A helical minibinder against a Sporosarcina competence protein

The target was a competence protein from Sporosarcina, possibly a single domain of it. Its site ran along a helical stretch rich in aromatic and polar side chains and extended onto neighbouring loops and strands. The binder was a 64-residue miniprotein of two helices joined by a loop. All structures and binding effects described here came from computation, not from experiment.

Target sequence: MHCESYLLDSQALALMAHKDDHGSRSKIVTLHGTYVSKKSPVQLLNLACVRSRSTKLRQKQTACEILKFKQKPPFILSEGVGVFPTSSSKHDTCCWIFNHFFTTKEIDKKTTELTFPTDIKVVVAASLHIIHQQNGRLHTLLSHSYQTQKELYFEQFLFNNERLNR

Starting binder: SLKKLFEEVARNFDKIPSFLLKVSKNPSKSEKEAEKYQREYEKLERDQKRYAERFEREAKKLKQ

Co-folded model of the target and the binder:
Amino acid sequence: MHCESYLLDSQALALMAHKDDHGSRSKIVTLHGTYVSKKSPVQLLNLACVRSRSTKLRQKQTACEILKFKQKPPFILSEGVGVFPTSSSKHDTCCWIFNHFFTTKEIDKKTTELTFPTDIKVVVAASLHIIHQQNGRLHTLLSHSYQTQKELYFEQFLFNNERLNR
Amino acid sequence: SLKKLFEEVARNFDKIPSFLLKVSKNPSKSEKEAEKYQREYEKLERDQKRYAERFEREAKKLKQ
């Protein structure tokens, strides 16, 4: 049985709490289907964050910042993959939305339908305003993440190749 | 030269932040526009990876 945290990649759309007769605690909506896991959403996100950092970057950055930011901040799971929560992670209606370009439709004052590319729909317990605000914050965070990567390449170039600059 | 290659890599890295900031100010209004933004983002990310890999290969050769 594979660890379902591997499903939290660029193809993931949404992650939410889920209960069924088999002990599931999460549902993962992806471009390729819907999956369930016995791990909670926060457990899956934490595992994805730790695995990404341990295999690739050797950065000292705090691996599982999810546990430190329970007040709805967006965050980066791995390079080019980010999420935002629709509410506090303490609520069982909290949904984690991945960085895709979706449209929104207000269902009522506290409920929004997201339509992802490929016409996949997810209904979340958050107002249209909250979804728009959180998605914008995530895009800004991703933008800063790419700018940081550029700065690391620039430092690498200067440090390792200055005498070979021709 | 390696400097010219780095300058190309740096210019390509600037495209993604610019795109993301533009989209955050002008959210998609239709499913077709959302699909267009998604495809553009994926292309920019692929281009960034290719340029970064090229730079790293050339930099590695000079260390050896």
């Amino acid at each position: 049985m594979h660890c379902e945290s591997y499903l939290l990649d660029s193809q993931a759309l949404a992650l939410m709490a889920h209960k069924d007769d088999h002990g599931s605690r999460s549902k993962i909506v992806t471009l390729h289907g819907t999956y369930v896991s016995k791990k909670s959403p926060v457990q899956l996100l934490n595992l994805a964050c730790v695995r990404s950092r341990s295999t690739k970057l050797r950065q000292k950055q705090t691996a599982c910042e999810i546990l430190k930011f329970k007040q709805k901040p967006p965050f980066i799971l791995s390079e080019g993959v980010g999420v935002f929560p629709t509410s506090s992670s303490k609520h069982d209606t909290c949904c984690w939305i991945f960085n895709h370009f979706f449209t929104t439709k207000e269902i009522d004052k506290k409920t929004t339908e997201l339509t992802f590319p490929t016409d996949i729909k997810v209904v979340v317990a958050a107002s249209l305003h909250i979804i728009h605000q959180q998605n914008g914050r995530l895009h800004t965070l991703l933008s800063h993440s790419y700018q940081t990567q550029k700065e690391l390449y620039f430092e690498q170039f200067l440090f390792n190749n200055e005498r070979l600059n021709r | 030269s390696l400097k010219k290659l780095f300058e190309e890599v740096a210019r390509n890295f600037d495209k993604i932040p610019s795109f993301l900031l533009k989209v955050s100010k002008n959210p998609s209004k239709s499913e077709k526009e959302a699909e267009k933004y998604q495809r553009e983002y994926e292309k920019l990310e692929r281009d960034q990876k290719r340029y970064a890999e090229r730079f790293e290969r050339e930099a590695k050769k000079l260390k050896q």

Each variant was made from the best design so far, called the template, and compared with it.

The first variant changed binder leucine 62 to aspartate. Near the end of the second helix, the leucine had only grazed the target's Leu164. The modelled interface deteriorated sharply, and the mutation was dropped. No reliable binding pose emerged. So light a contact hardly explains this, though a negative charge may have been unwelcome here, and aspartate is a poor helix former.

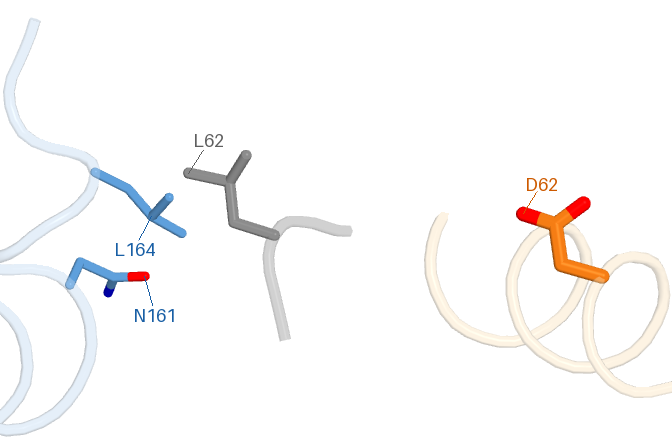
Leucine 62 to aspartate, overlaid on the template's pose near target Asn161 and Leu164, with the old side chain gray, the new one orange and target residues blue. Throughout, dashed lines are the polar contacts of just the one model drawn; only those that persist from model to model count as bonds in the text.

Phenylalanine 6 to tyrosine was paired with phenylalanine 55 to arginine. Phe6 had rested on the target's Phe154, and Phe55 on its Tyr153 and Phe157. The pair was predicted to bind far worse and was discarded. The binder could not be placed with confidence. Bringing a hydroxyl and a charge into an aromatic cluster plausibly disrupted it, although the cost could not be assigned to either mutation.

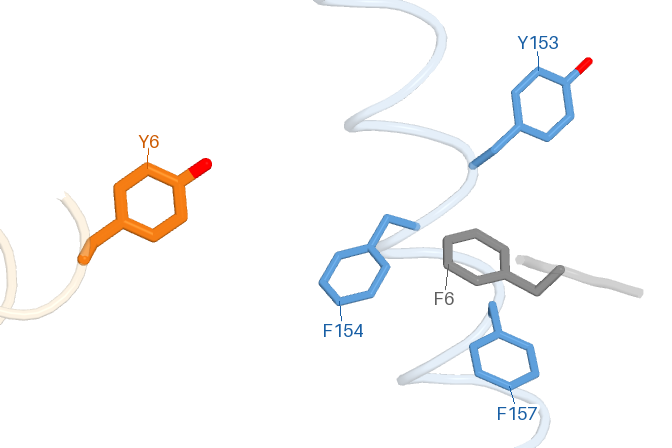
Phenylalanine 6 to tyrosine, overlaid on the template's pose beside target Tyr153, Phe154 and Phe157.

Isoleucine 16 to leucine altered a side chain of the first helix that lay against the target's Tyr146. The modelled interface improved greatly, and this variant became the template. Leucine met the same tyrosine, while binder Ala10 gained contact with the target's Phe154. Isoleucine branches right next to the backbone, whereas leucine branches further out and sits more comfortably in a helix, so the exchange may have let the whole helix settle better on the target.

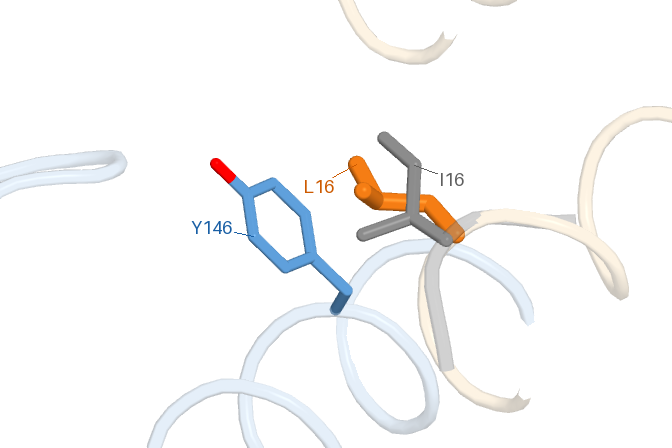
Isoleucine 16 to leucine, with target Tyr146.

Another variant combined alanine 10 to methionine, valine 23 to threonine and alanine 59 to methionine. On the target, Ala10 had touched Phe154, Val23 had touched Phe101 and His139, and Ala59 had touched Phe157. Predicted binding improved, and all three were carried forward. Thr23 stayed against Phe101 and hydrogen-bonded to His139, as suits a valine-shaped residue bearing a hydroxyl. Met10 now reached the target's Lys150, and Met59 its Asn160. Binder Leu62 settled onto Leu164, while binder Val9 left Phe154. The longer side chains and the hydrogen bond may each have helped, but their shares were not separated.

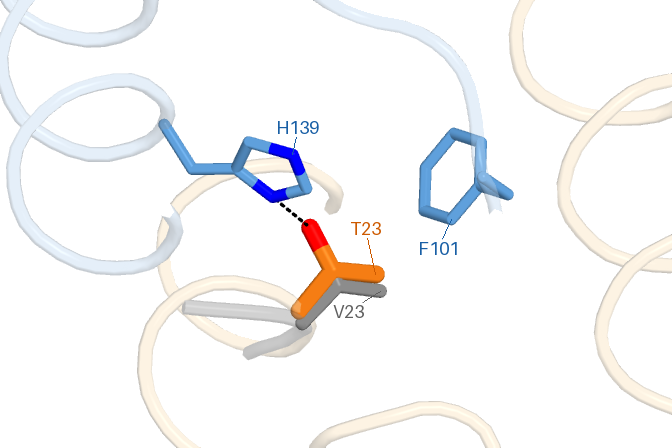
Valine 23 to threonine, with target Phe101 and His139.

Proline 17 to alanine came with lysine 63 to leucine. Pro17 had lain against the target's Ser143, Tyr146 and Gln147, with a backbone hydrogen bond to the serine, and Lys63 had no lasting partner. This design was predicted to bind better and replaced the template. Ala17 kept the hydrogen bond and the contact with Gln147, and Leu63 found the target's Asn160. Binder Val9 and Met10 gained contact with Tyr153, and binder Phe13 with Tyr146. Removing a proline may have relaxed the first helix, and the leucine added packing at the end of the second. Either could have accounted for the gain.

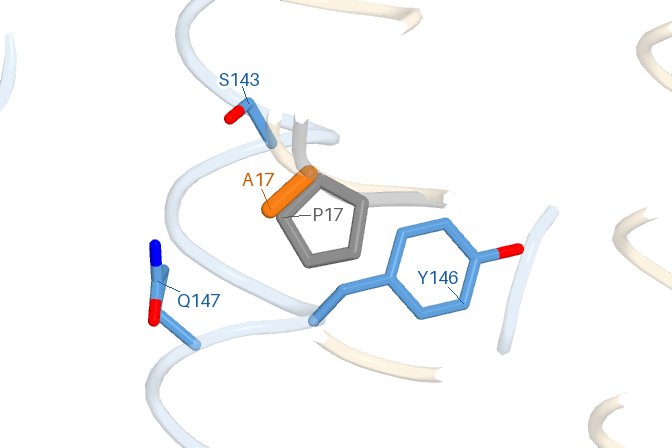
Proline 17 to alanine, with target Ser143, Tyr146 and Gln147.

Methionine 10 to proline was tried together with proline 27 to asparagine. Met10 had leaned on the target's Lys150 and Tyr153, and Pro27, in the loop, on its His132. Predicted binding fell steeply, so neither was kept. Both positions retained their partners, and Asn27 even added a hydrogen bond to His132. However, binder Glu56 lost its hold on Tyr153, and binder Leu63 left Asn160. Proline lacks the backbone NH that a helix needs, and a distortion at position 10 was a plausible cause, though it was not tested alone.

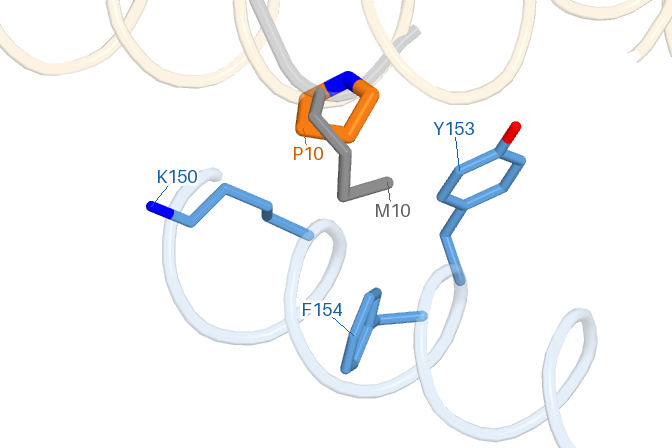
Methionine 10 to proline, with target Lys150, Tyr153 and Phe154.

Leucine 21 to alanine shortened a side chain that had rested on the target's Ser143. Predicted binding was essentially unchanged, and the template stood. Alanine only brushed the serine, which suggested that a large nonpolar group had gained little from this small polar partner.

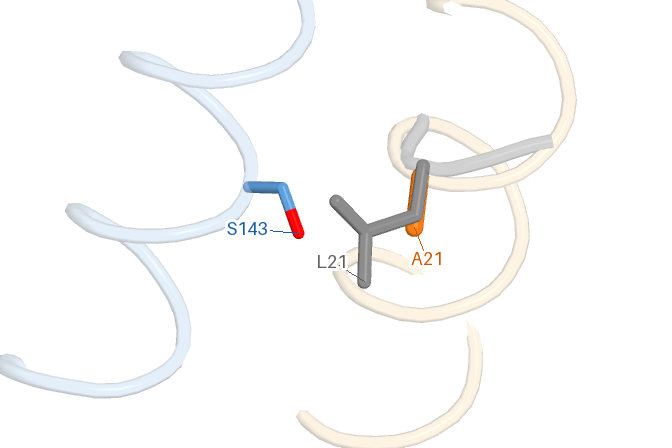
Leucine 21 to alanine, with target Ser143.

Proline 27 to histidine replaced the loop residue that touched the target's His132. The modelled interface neither improved nor deteriorated, and the proline was retained. Histidine lay against the same partner, while binder Leu20 lost contact with the target's His139. The loop apparently did not depend on proline's rigidity.

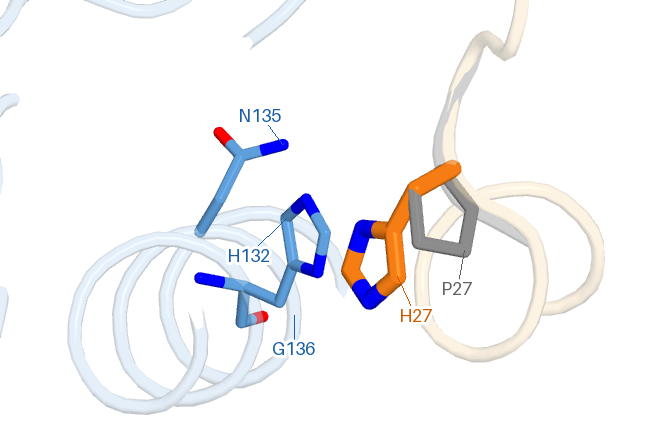
Proline 27 to histidine, with target His132, Asn135 and Gly136.

Glutamate 31 to glutamine removed a negative charge from a residue that touched the target's Thr115 and sat close to its likewise negative Asp119. The variant was predicted to bind about as well as the template and was not adopted. Glutamine formed hydrogen bonds to the target's Thr103 and the backbone of its Phe116. Water probably competed for these polar groups and screened the original repulsion, leaving little to gain.

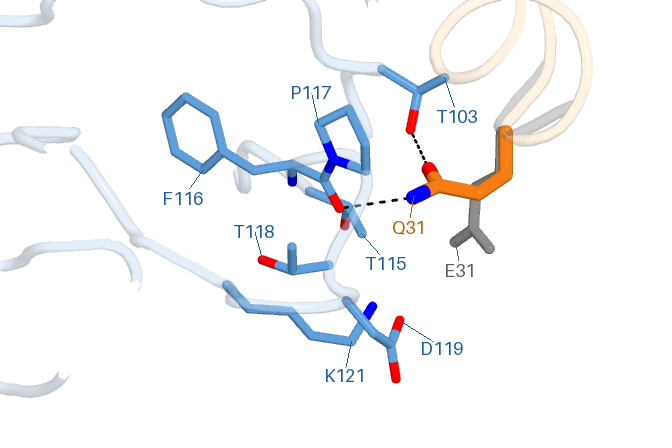
Glutamate 31 to glutamine, with target Thr103, Thr115, Phe116 and Asp119 among the surrounding residues.

Methionine 59 to leucine and leucine 62 to glutamine altered residues that had met the target's Asn160 and Leu164, respectively. Together they left predicted binding level, and the template remained. Leu59 touched both Gln156 and Asn160 on the target, and Gln62 still lay against Leu164. Binder Lys3 gained contact with Phe157 as binder Leu63 lost Asn160. This end of the helix seemed able to trade one light contact for another.

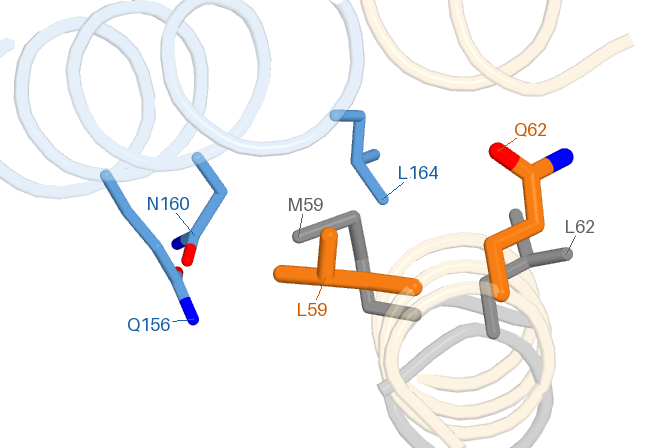
Methionine 59 to leucine and leucine 62 to glutamine, with target Gln156, Asn160 and Leu164.

Glutamate 35 to arginine reversed the charge of a residue lying on the target's Pro117. No clear change in binding was predicted, and the glutamate stayed. Arginine rested on the same proline, presumably because the contact relied on the hydrocarbon stretch that both side chains share.

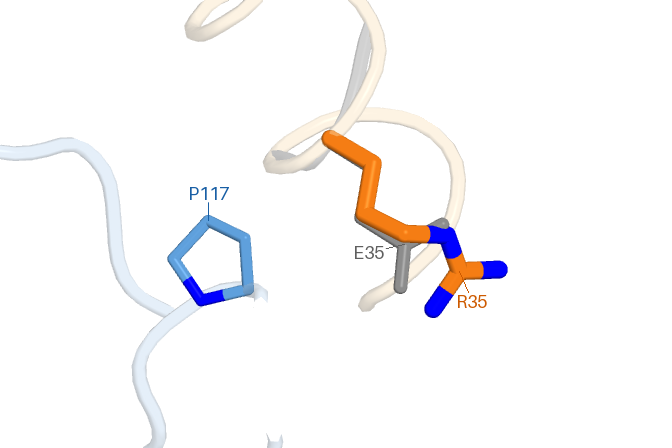
Glutamate 35 to arginine, with target Pro117.

Serine 30 to arginine lengthened a loop residue that had scarcely reached the target's Thr103. The modelled interface held steady overall, and the mutation was set aside. Arginine extended to the target's Phe101 and Asn135 and hydrogen-bonded to the backbone of its His132. Binder Ser24 gained a hydrogen bond to Thr140, and binder Glu31 was no longer close to Asp119. The cost of immobilising a long, well-hydrated side chain may have cancelled these additions.

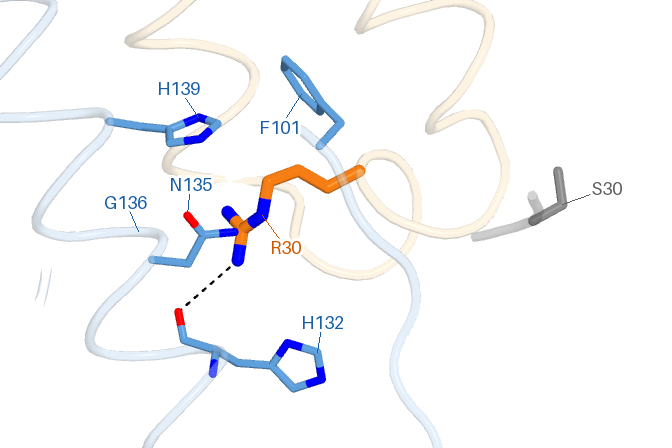
Serine 30 to arginine, with the old binder overlaid on the new pose, beside target Phe101, His132, Asn135, Gly136 and His139.

Tyrosine 37 to arginine, glutamate 45 to glutamine and glutamate 56 to glutamine were made together. Tyr37 had lain on the target's Phe101, while Glu45 and Glu56 had hydrogen-bonded to its Tyr146 and Tyr153, respectively. Predicted binding was comparable to that of the template, which was kept. Arg37 still covered Phe101. Gln45 kept the bond to Tyr146 and added one to the backbone of the target's Gly80, where binder Tyr41 also moved its bond from Tyr146. Gln56 stayed against Tyr153 but bonded to the target's Gln156. The polar network apparently could rearrange at little net cost.

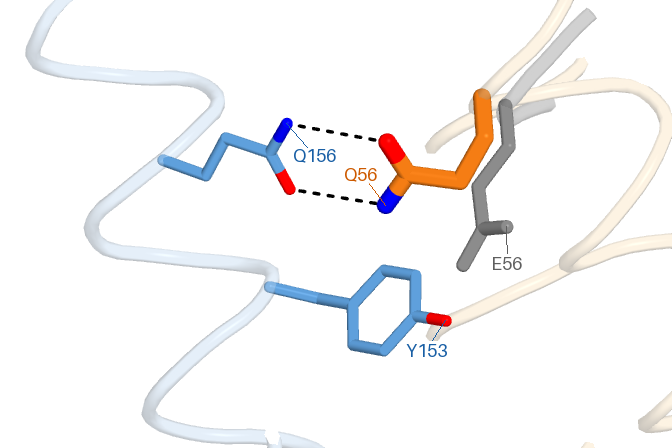
Glutamate 56 to glutamine, with target Tyr153 and Gln156.

A further variant carried serine 28 to glutamate, tyrosine 37 to phenylalanine and phenylalanine 55 to valine. Ser28 had skimmed the target's Phe101, Phe102 and Thr103, Tyr37 had touched Phe101, and Phe55 had lain against Tyr153 and Phe157. The modelled interface deteriorated severely, and the set was rejected. Phe37 stayed on Phe101, but neither Glu28 nor Val55 held a stable contact, and binder Met10 and Glu56 both lost Tyr153. Valine was probably too short to replace the ring. That would fit the earlier variant lacking Phe55, although neither changed this position alone.

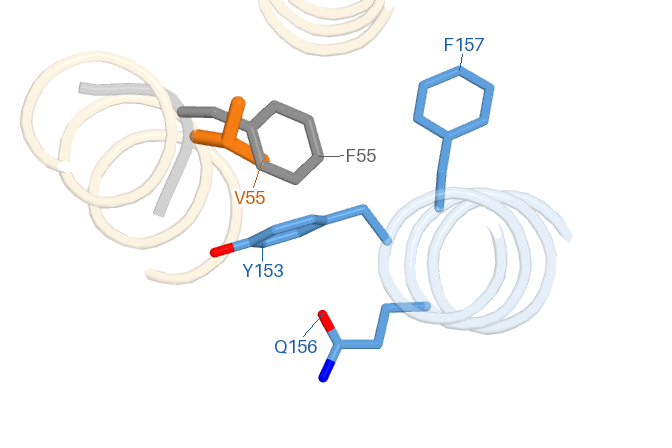
Phenylalanine 55 to valine, with target Tyr153, Gln156 and Phe157.

Phenylalanine 13 to aspartate was combined with serine 24 to threonine and alanine 52 to valine. Phe13 had nestled among the target's Tyr146, Gln149, Lys150 and Tyr153. Ser24 had faced its Gly136 and His139, and Ala52 its Tyr153. The variant was predicted to bind much worse and was abandoned. No dependable pose was found. Exchanging a well-enclosed ring for a short, charged group was the likeliest cause, though the two branched replacements could also have crowded close contacts.

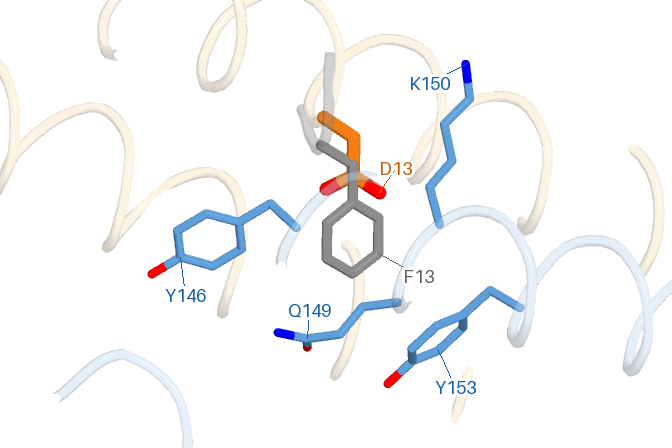
Phenylalanine 13 to aspartate, overlaid on the template's pose among target Tyr146, Gln149, Lys150 and Tyr153.

Phenylalanine 6 to threonine, phenylalanine 13 to lysine and phenylalanine 19 to glutamate all lay in the first helix. Phe6 had met the target's Phe154 and Phe157, Phe13 had sat between its Tyr146 and Tyr153, and Phe19 had rested on its Phe101. Predicted binding dropped heavily, leaving the template in place. The model gave no trustworthy arrangement of the two proteins. The helix had probably lost too much of its nonpolar face, but no single ring could be held responsible.

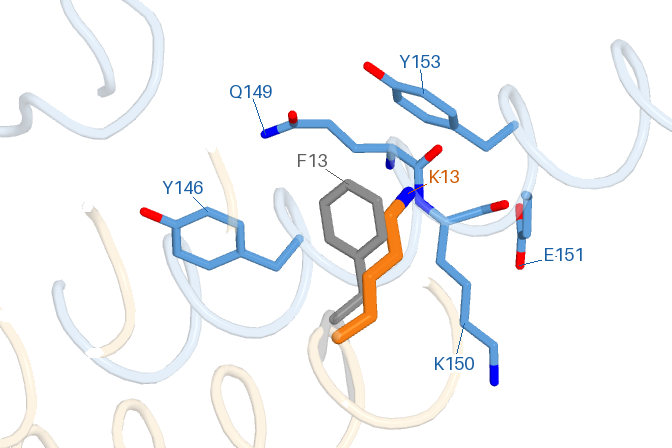
Phenylalanine 13 to lysine, overlaid on the template's pose among target Tyr146, Gln149, Lys150, Glu151 and Tyr153.

Leucine 62 to histidine changed the residue lying against the target's Leu164. Binding was predicted to stay much the same, and leucine was retained. Histidine kept the contact, as glutamine had. The position therefore did not seem to need a nonpolar residue, and the result with aspartate, obtained on an earlier template, more likely reflected its charge, shortness or weak helix preference.

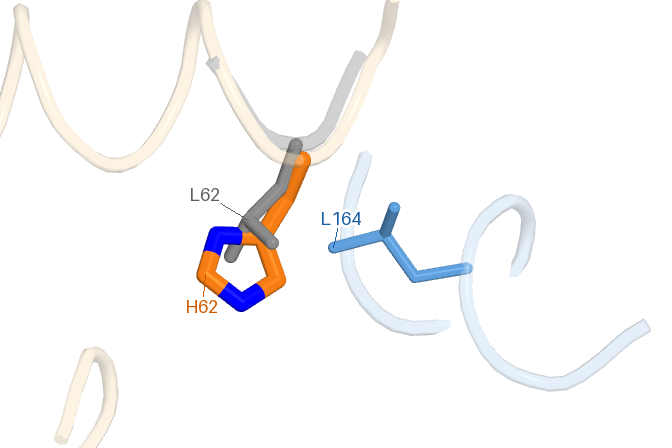
Leucine 62 to histidine, with target Leu164.

The best design overall was the template completed by proline 17 to alanine and lysine 63 to leucine, which also carried Met10, Leu16, Thr23 and Met59. It was predicted to bind far better than the starting binder, and its interface was modelled with confidence.

Final binder: SLKKLFEEVMRNFDKLASFLLKTSKNPSKSEKEAEKYQREYEKLERDQKRYAERFEREMKKLLQ

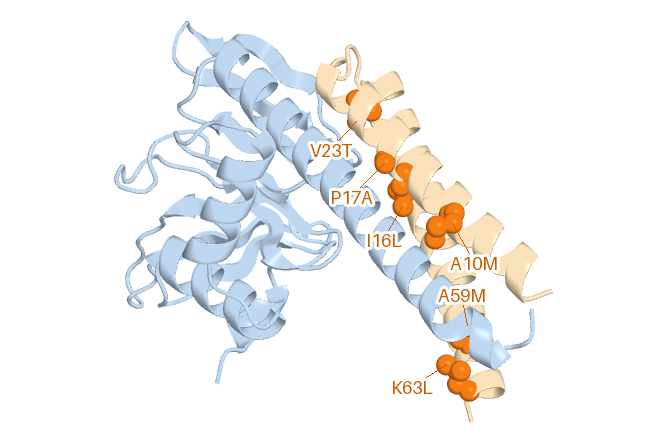
The final complex, with the target pale blue, the binder pale orange and the side chains that differ from the start as orange spheres.

Against this target, the predictions favored a largely nonpolar face laid along the target's Tyr146, Lys150, Tyr153, Phe154 and Phe157, and continuing to its Phe101. Binder Phe6, Phe13 and Phe55 appeared to carry the aromatic packing, with Leu20 beside Tyr146 and Phe19 on Phe101, although the evidence for the rings came from combined mutations. Leucine at position 16 gave the only predicted gain traceable to a single mutation. Methionines at 10 and 59, a hydrogen-bonding threonine at 23, alanine at 17 and leucine at 63 were favored as parts of groups. Binder Asp14 paired with the target's Lys150, and Glu45 and Glu56 bonded to its tyrosines, though glutamines served comparably in one combination.

Binder positions 21, 27, 30, 31 and 35 tolerated the replacements tried, and extra hydrogen bonds around them brought no predicted benefit. The predictions disfavored aspartate at 62, the variant that put proline into the first helix, and every combination that gave up the central phenylalanines for smaller, more polar or charged side chains.